# Designing a minibinder against an ESX-1 secretion-associated protein

The target is an ESX-1 secretion-associated protein from Actinomycetes, possibly one domain of the full protein. The binding site is largely helical and mixes nonpolar side chains with charged ones.

Target sequence: MDLRVDPTRLEGFSRQMHRGADDAREVLRYALEFTHVKETQRGLFGTAYEAHSDLREKVLGAVGHLANILAGSSEELRNAAAYYRATDRSVAARLDAASAREGK

The starting binder, a 68-residue miniprotein: MSEEEREAIRVLRRIGFSEKEAEFLANFGFIEFMKVFKKARRKFGEDVYNAFLSIGIDNYRELRRKLQ

Here is the predicted structure of the unmutated complex.
């Protein structure tokens, strides 16, 4: 395991997860718009209407959950990158302070 | 006939619906789910597609059972 984490790779993974979340939301919007059927189609076809509506709910739920997972992962990766950048800056700041004291 | 309509009918026929039943259910709305599953495959790959397709297949197997 690499004990030094590259924040740039974490930020790259975070952007990839963010794009994934956006892609899942696009699929969700498509499903919301194009899998709707009117209740007036229930009559003789009531069982088909109910199966369609049930599947729509399951698909919307699954895609929505995928979007939430990807967005959450993106945020965690971004936060990790920020943590490692702050740690590196703190080390750099201490080194700069040491150099300034020597030059004075 | 669109590729998605053809694919939807093929899936429904494999579940056990007759050709006429599969055509009806595809055009009732299953075509639109196939479009969603294919869009998900393009974005997330085959495993996501197979997971969503499995949900659809299970749902329509239950429908077929109720119609027997």
């Amino acid at each position: 395991m690499d004990l030094r984490v590259d924040p740039t790779r974490l930020e790259g993974f975070s952007r990839q997860m963010h794009r994934g979340a956006d892609d899942a939301r696009e699929v969700l919007r498509y499903a919301l718009e194009f899998t709707h059927v009117k209740e007036t189609q229930r009559g003789l076809f009531g069982t088909a209407y109910e199966a369609h509506s049930d599947l729509r709910e399951k698909v919307l739920g699954a895609v929505g959950h995928l979007a939430n997972i990807l967005a959450g992962s993106s945020e965690e990766l971004r936060n990790a990158a920020a943590y490692y950048r702050a740690t590196d800056r703190s080390v750099a700041a201490r080194l700069d302070a040491a150099s300034a004291r020597e030059g004075k | 006939m669109s590729e998605e309509e053809r694919e939807a009918i093929r899936v429904l026929r494999r579940i056990g619906f007759s050709e006429k039943e599969a055509e009806f259910l595809a055009n009732f709305g299953f075509i639109e789910f196939m479009k969603v599953f294919k869009k998900a495959r393009r974005k997330f790959g085959e495993d996501v597609y197979n997971a969503f397709l499995s949900i659809g297949i299970d749902n329509y197997r239950e429908l077929r059972r109720k119609l027997q």

The site runs along the target's helices from G20 to F34 and from T47 to L70, and includes part of the segment between them. The binder meets it with helices 2, 3 and 4.

All structures and outcomes here are a structural model's predictions, unverified by experiment. Each round makes one or more substitutions in the reference, meaning the best design so far, and compares the result with it. Substitutions always refer to the binder.

## Helices 2 to 4 across the site

Round 1 places K35R+F37L in the starting design, and predicted binding shifts unfavorably. Arginine at binder position 35 lies against target Y30, as lysine does. At position 37, phenylalanine touches target V59, whereas the smaller leucine makes no lasting contact. That loss is a plausible cause, though the pair does not separate the two effects.

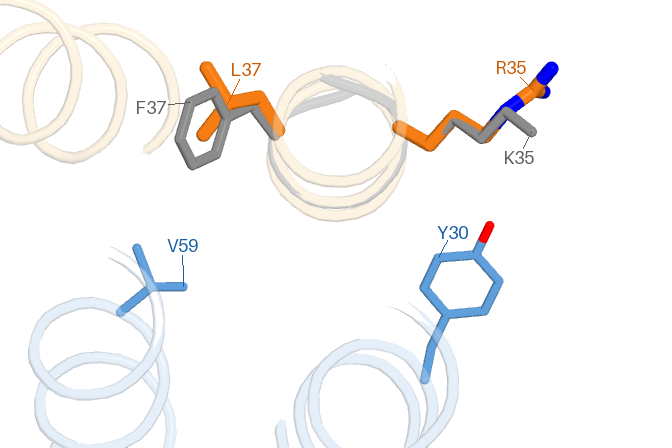
K35R+F37L near target Y30 and V59, with old side chains in gray, new ones in orange and target residues in blue. These views use one predicted model apiece and draw its polar contacts as dashes; some don't hold up in repeat predictions, and the text doesn't count them.

In round 2, K35V+Y60K gives what is likely a far poorer binder than the reference. The original K35 and Y60 rest on target Y30 and L55, respectively, but the variant cannot be placed reliably on the target, so its contacts are unknown. Valine is short and less suited to a helix, and lysine brings charge near a leucine. Either could be responsible.

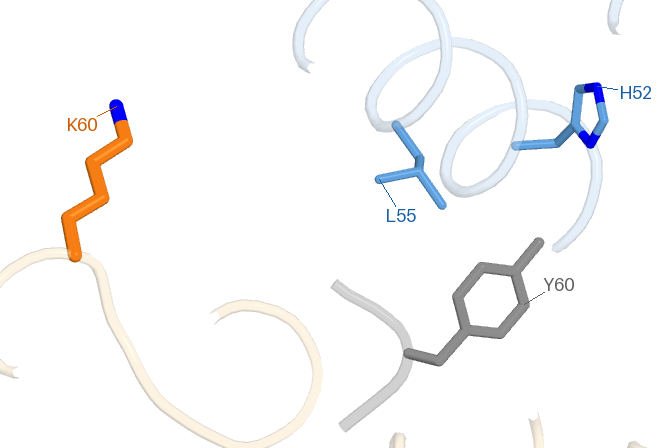
Y60K near target H52 and L55, with the variant laid onto the earlier design's pose.

Round 3 compares F28M+E32A with the reference, and the two are predicted to be about equivalent. Binder F28 spreads across target Q41, F45, A48, Y49 and H52, while methionine keeps only A48 and Y49. Alanine at position 32 touches target T35 in place of the glutamate's partner, F34. Elsewhere, binder F52 gains target V59, binder Y60 loses target L55, and binder N59 moves its hydrogen bond from target D54 to the backbone of A51. This end of the interface may have some latitude, but the starting design remains the reference.

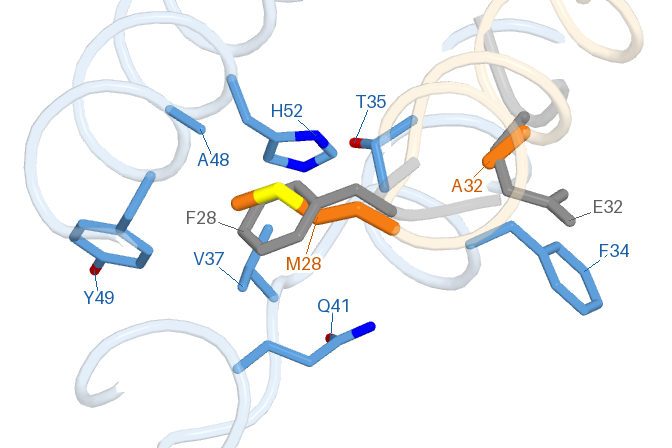
F28M+E32A among target F34, T35, Q41, A48, Y49 and H52.

Predicted affinity after F28N+V36Y, in round 4, stands far below that of the reference. No dependable bound arrangement emerges. Asparagine puts a small polar group where F28 covers a largely nonpolar patch, and tyrosine needs much more room than V36 occupies against target Y30 and A31. Lost burial and crowding are both reasonable guesses.

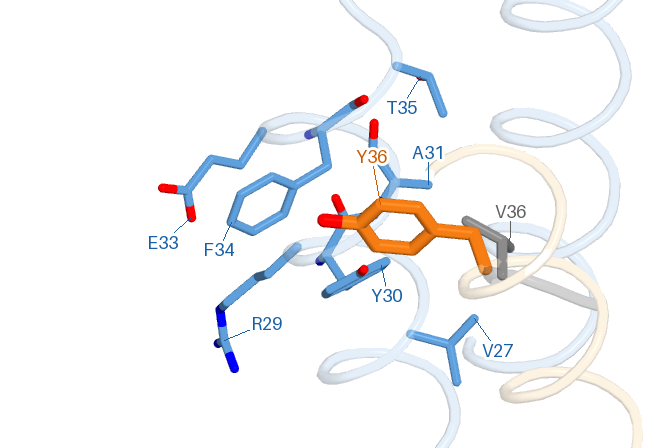
V36Y near target V27, Y30, A31 and F34, with the variant laid onto the earlier design's pose.

With F52K in round 5, modelled binding holds steady. The binder's phenylalanine lies on target A62 and V63, which lysine only grazes, and binder F28 picks up target V37. Since losing the ring costs so little, this contact appears dispensable in the starting design. The reference is unchanged.

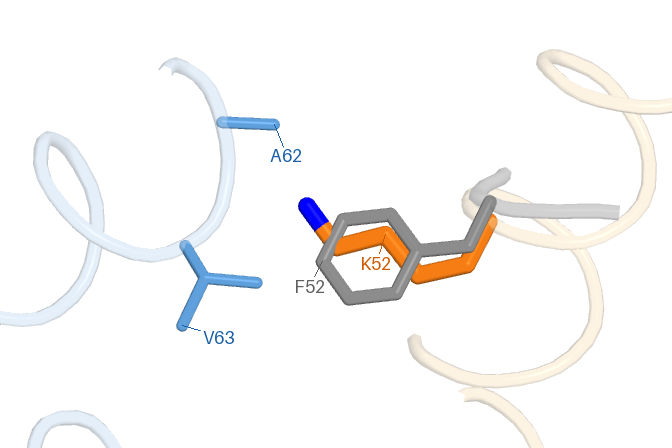
F52K beside target A62 and V63.

Round 6 introduces F37L+F44Y, which shifts predicted binding very unfavorably and leaves the binder's position uncertain. In the reference, F37 meets target V59, and F44 nestles among target G20, D23, A24, L66 and L70. A tyrosine hydroxyl might be hard to accommodate in that mostly nonpolar hollow, but with F37L also present, we cannot assign it the blame.

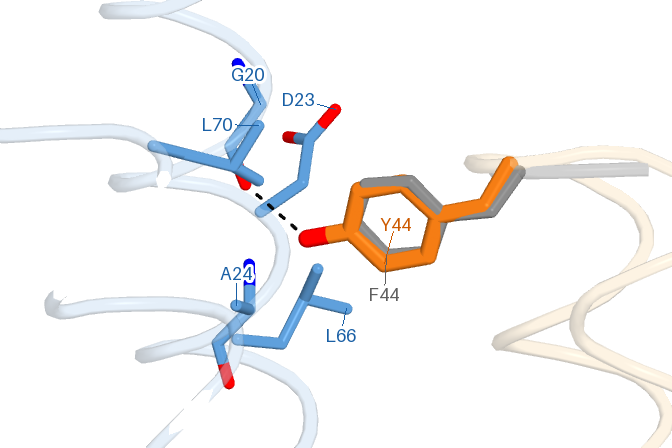
F44Y among target G20, D23, A24, L66 and L70.

G56I, in round 7, likely makes a much poorer binder. The glycine only brushes target L55, and isoleucine makes fuller contact with it. However, binder F30 loses that same leucine and binder I55 loses target K58, although binder F28 and E32 gain target V37 and T35. The branched side chain probably acts as a wedge where helix 4 needs to lie close. Adding a contact at one position can cost its neighbors theirs.

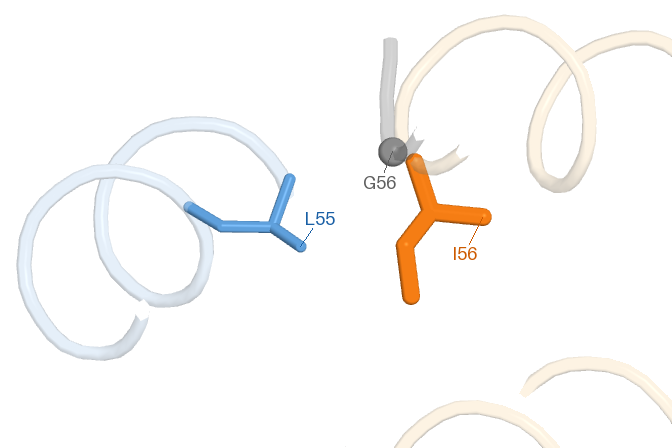
G56I next to target L55.

## Helix 3 and its neighbors

Round 8 tests F37L alone against the reference, and the prediction is far worse. Phenylalanine reaches target V59, but the leucine variant has no trustworthy bound structure. This substitution could therefore account for the losses in rounds 1 and 6, though the contacts do not explain why round 1 is milder. The ring may both touch the target and brace the binder's own helices.

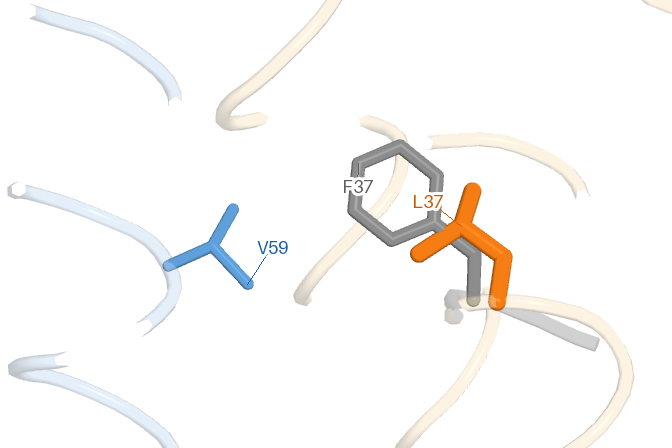
F37L near target V59.

After M34I in round 9, computed affinity stands above that of the reference. Neither methionine nor isoleucine keeps a steady hold on the target, and the variant even loses the hydrogen bond from binder N59 to target D54 and the contact of binder Y60 with target L55. The contacts do not explain the gain, which might come from packing within the binder. M34I is carried forward in the new reference.

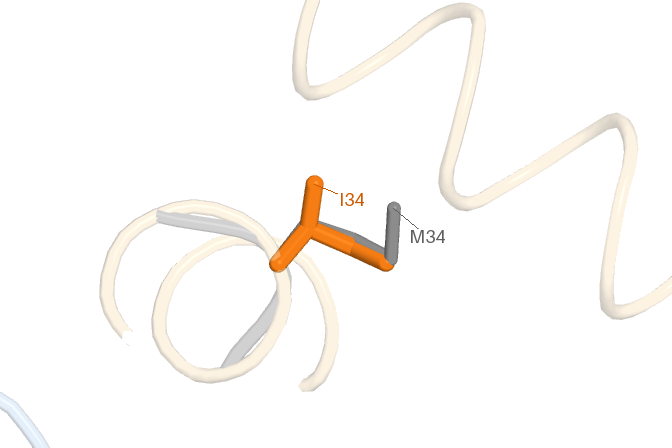
M34I, with no target residue close enough to be drawn.

With V36I+F44S in round 10, predicted binding weakens sharply. Isoleucine preserves the valine's contacts with target Y30 and A31, and binder F52 gains target V59. Serine, however, loses the phenylalanine's whole footprint on target G20, D23, A24, L66 and L70. The emptied hollow is the likelier cause, although the substitutions are tested together.

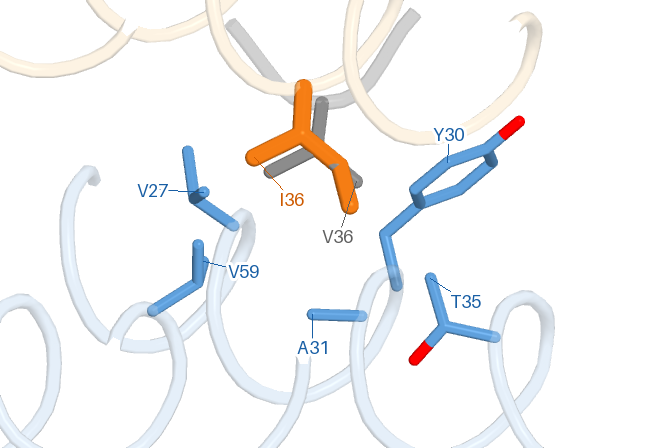
V36I among target V27, Y30, A31, T35 and V59.

F37S+K39A, placed in the reference in round 11, moves predicted binding far in the unfavorable direction, and no reliable complex results. The pair removes both the ring that meets target V59 and the lysine that lies along target E26 and Y30. Given round 8, losing F37 may be enough, so we learn little about position 39.

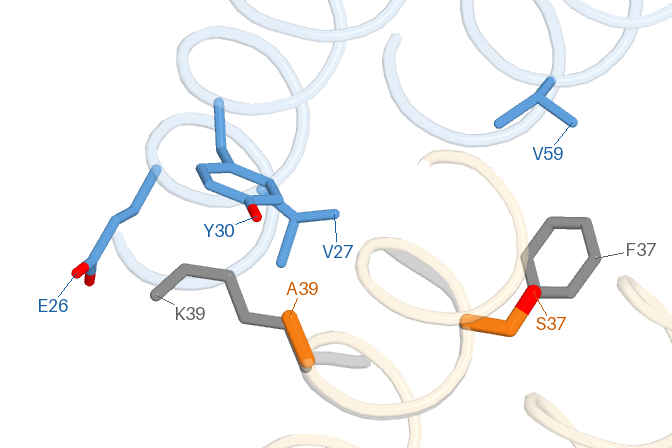
F37S+K39A near target E26, V27, Y30 and V59.

Y60S, in round 12, is likely on par with the reference. Here the tyrosine only skims target A51, H52 and L55, and serine makes no lasting contact. Meanwhile, binder N59 gains hydrogen bonds to target D54 and the backbone of A51, and binder K66 reaches target T47. The ring seems unnecessary in this setting, but with no gain, Y60S is not kept.

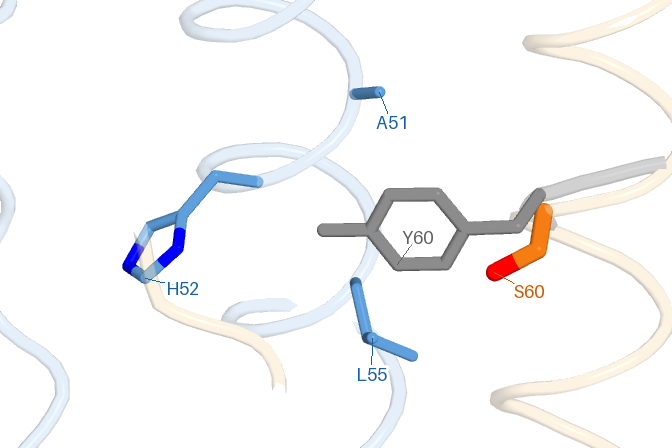
Y60S near target A51, H52 and L55.

Round 13 sets K39M+A40L against the reference, and the variant is predicted to be better. Methionine gives up the lysine's contact with target E26, keeps Y30 and adds V27. Leucine spans target V27 and V63, whereas alanine hardly reaches V27. Binder K43, F52 and Y60 also gain target V27, V59 and L55, respectively. Fuller nonpolar burial around target V27 probably explains the improvement, though neither substitution can take sole credit. Both join M34I in the new reference.

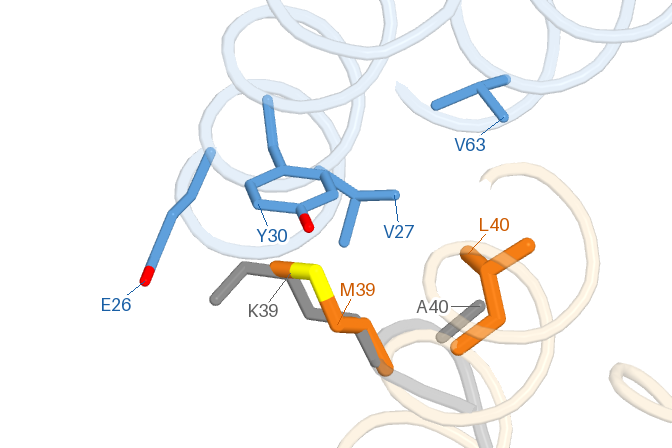
K39M+A40L among target E26, V27, Y30 and V63.

Modelled affinity after F37M, in round 14, falls below that of this reference. Methionine fails to hold the phenylalanine's contact with target V59. Together with the leucine results, this suggests that being hydrophobic is not enough at position 37, and that the ring's size and shape matter.

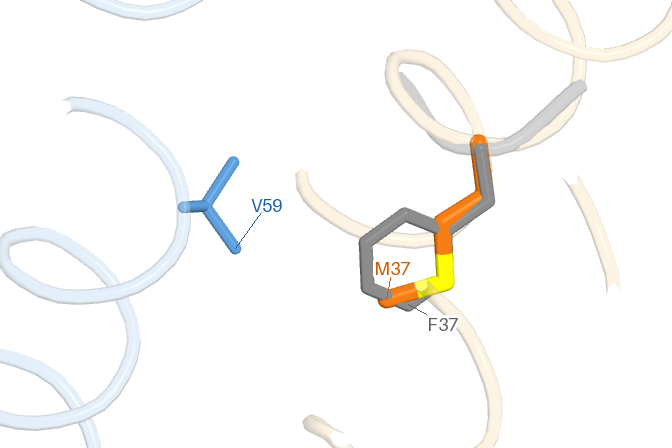
F37M near target V59.

## The region around target D23 and V27

With K43Y in round 15, predicted binding stays about the same. Lysine forms salt bridges with target D23 and E26 and touches V27. Tyrosine lies against these same residues and hydrogen-bonds to E26. Its packing and hydroxyl may make up for the lost charge, so there seems to be more than one way to cover this acidic edge. The reference keeps K43.

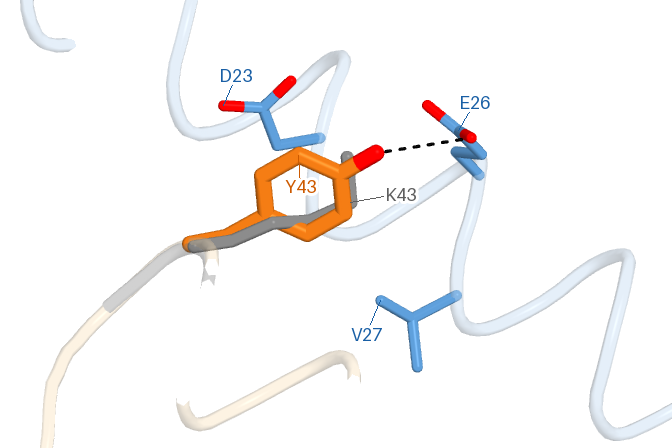
K43Y beside target D23, E26 and V27.

Round 16 puts F44L into the reference and shifts computed binding unfavorably. Leucine retains target G20 and A24 but loses D23, L66 and L70. Binder K43 also loses its salt bridge to target D23, and binder Y60 loses target L55. Phenylalanine is apparently large enough to bridge the target's two helices, while leucine reaches only one and the serine of round 10 holds neither.

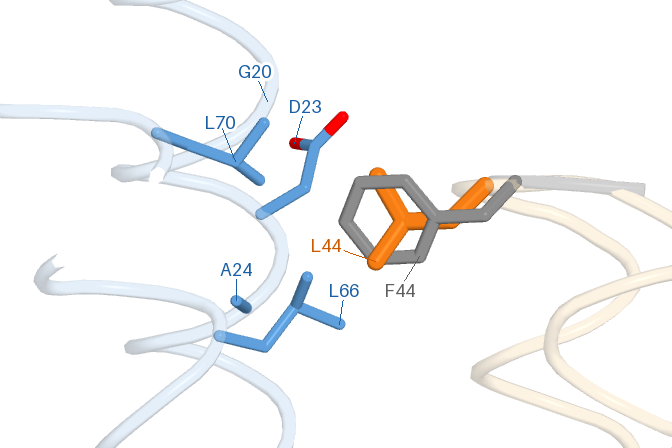
F44L among target G20, D23, A24, L66 and L70.

E32W+V36L, in round 17, likely yields a poorer binder than the reference. Tryptophan touches target F34, as glutamate does, and leucine adds target V27 and V59 to the valine's contacts with Y30 and A31. The contacts alone do not explain the decline. Either larger side chain could introduce strain, so a wider footprint need not mean a better fit.

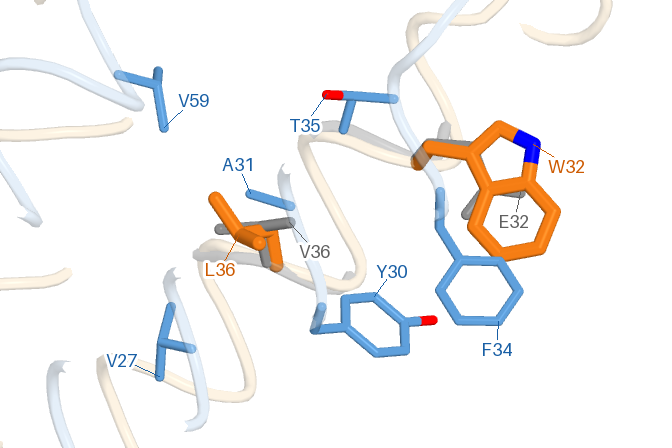
E32W+V36L among target V27, Y30, A31, F34, T35 and V59.

Round 18 compares L40K with the reference, and it is predicted to be worse. Lysine leaves the leucine's partners, target V27 and V63, to form salt bridges with target D23 and E26. Binder K43 loses its own bridge to E26 and its contact with V27, and binder F44 loses target L70. The new charge seems to compete with K43 while leaving a nonpolar patch uncovered. Exposed salt bridges often repay little, because water already solvates those charges well.

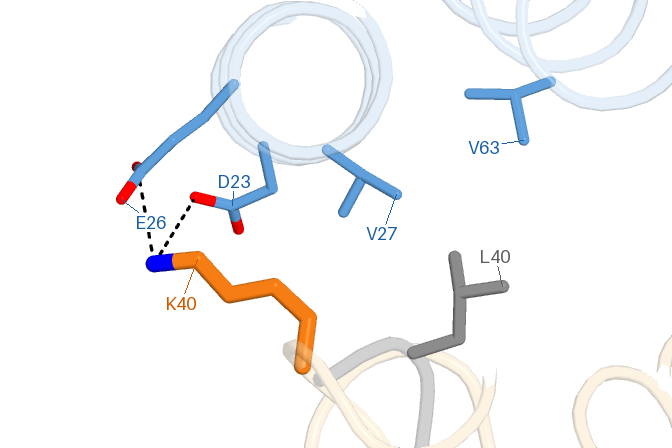
L40K near target D23, E26, V27 and V63.

## The end of helix 4

Expected affinity after L67M, in round 19, is about level with that of the reference. Leucine touches target T47 and methionine has no steady partner, so this peripheral contact probably contributes little. The reference keeps L67.

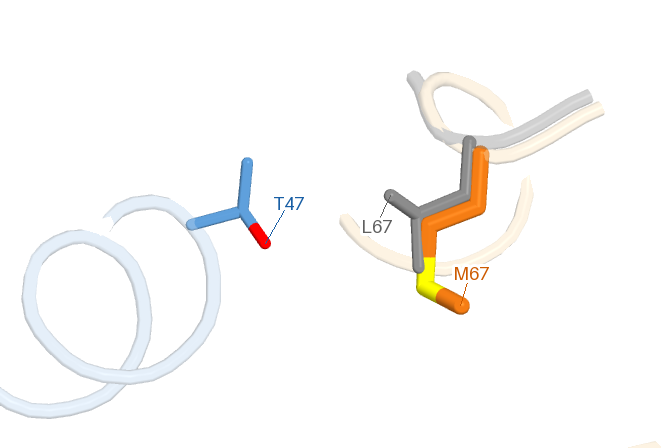
L67M near target T47.

## What the target wants from a binder

The best design overall is the reference from round 13, which carries M34I+K39M+A40L. It is predicted to bind far better than the starting design, and its interface is modelled with confidence.

Final sequence: MSEEEREAIRVLRRIGFSEKEAEFLANFGFIEFIKVFKMLRRKFGEDVYNAFLSIGIDNYRELRRKLQ

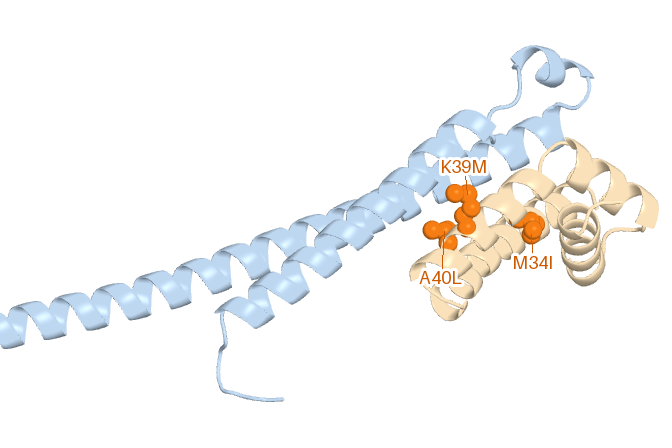
The final complex, with the target in pale blue, the binder in pale orange and the side chains that differ from the start as orange spheres.

The predictions favor a closely fitted nonpolar face on binder helix 3. They prefer phenylalanine at position 37, against target V59, and at position 44, between target G20 and A24 on one helix and L66 and L70 on the other. They favor M39 and L40 together around target V27, with L40 also reaching V63, and isoleucine at position 34 for reasons the contacts do not reveal. Binder F33 lies across target T35, H52, L55, R56 and V59, but its importance is untested. V36 is the cautious choice against target Y30 and A31, since its larger replacements appear only in unfavorable pairs.

At the target's acidic edge, D23 and E26, the predictions accept either lysine or tyrosine at binder position 43. They also tolerate F52K, Y60S, L67M and the pair F28M+E32A, each in the design where it is tried. They argue against shrinking the rings at positions 37 and 44, putting a charge at position 40 in place of leucine, and replacing G56 with a bulky side chain beside target L55.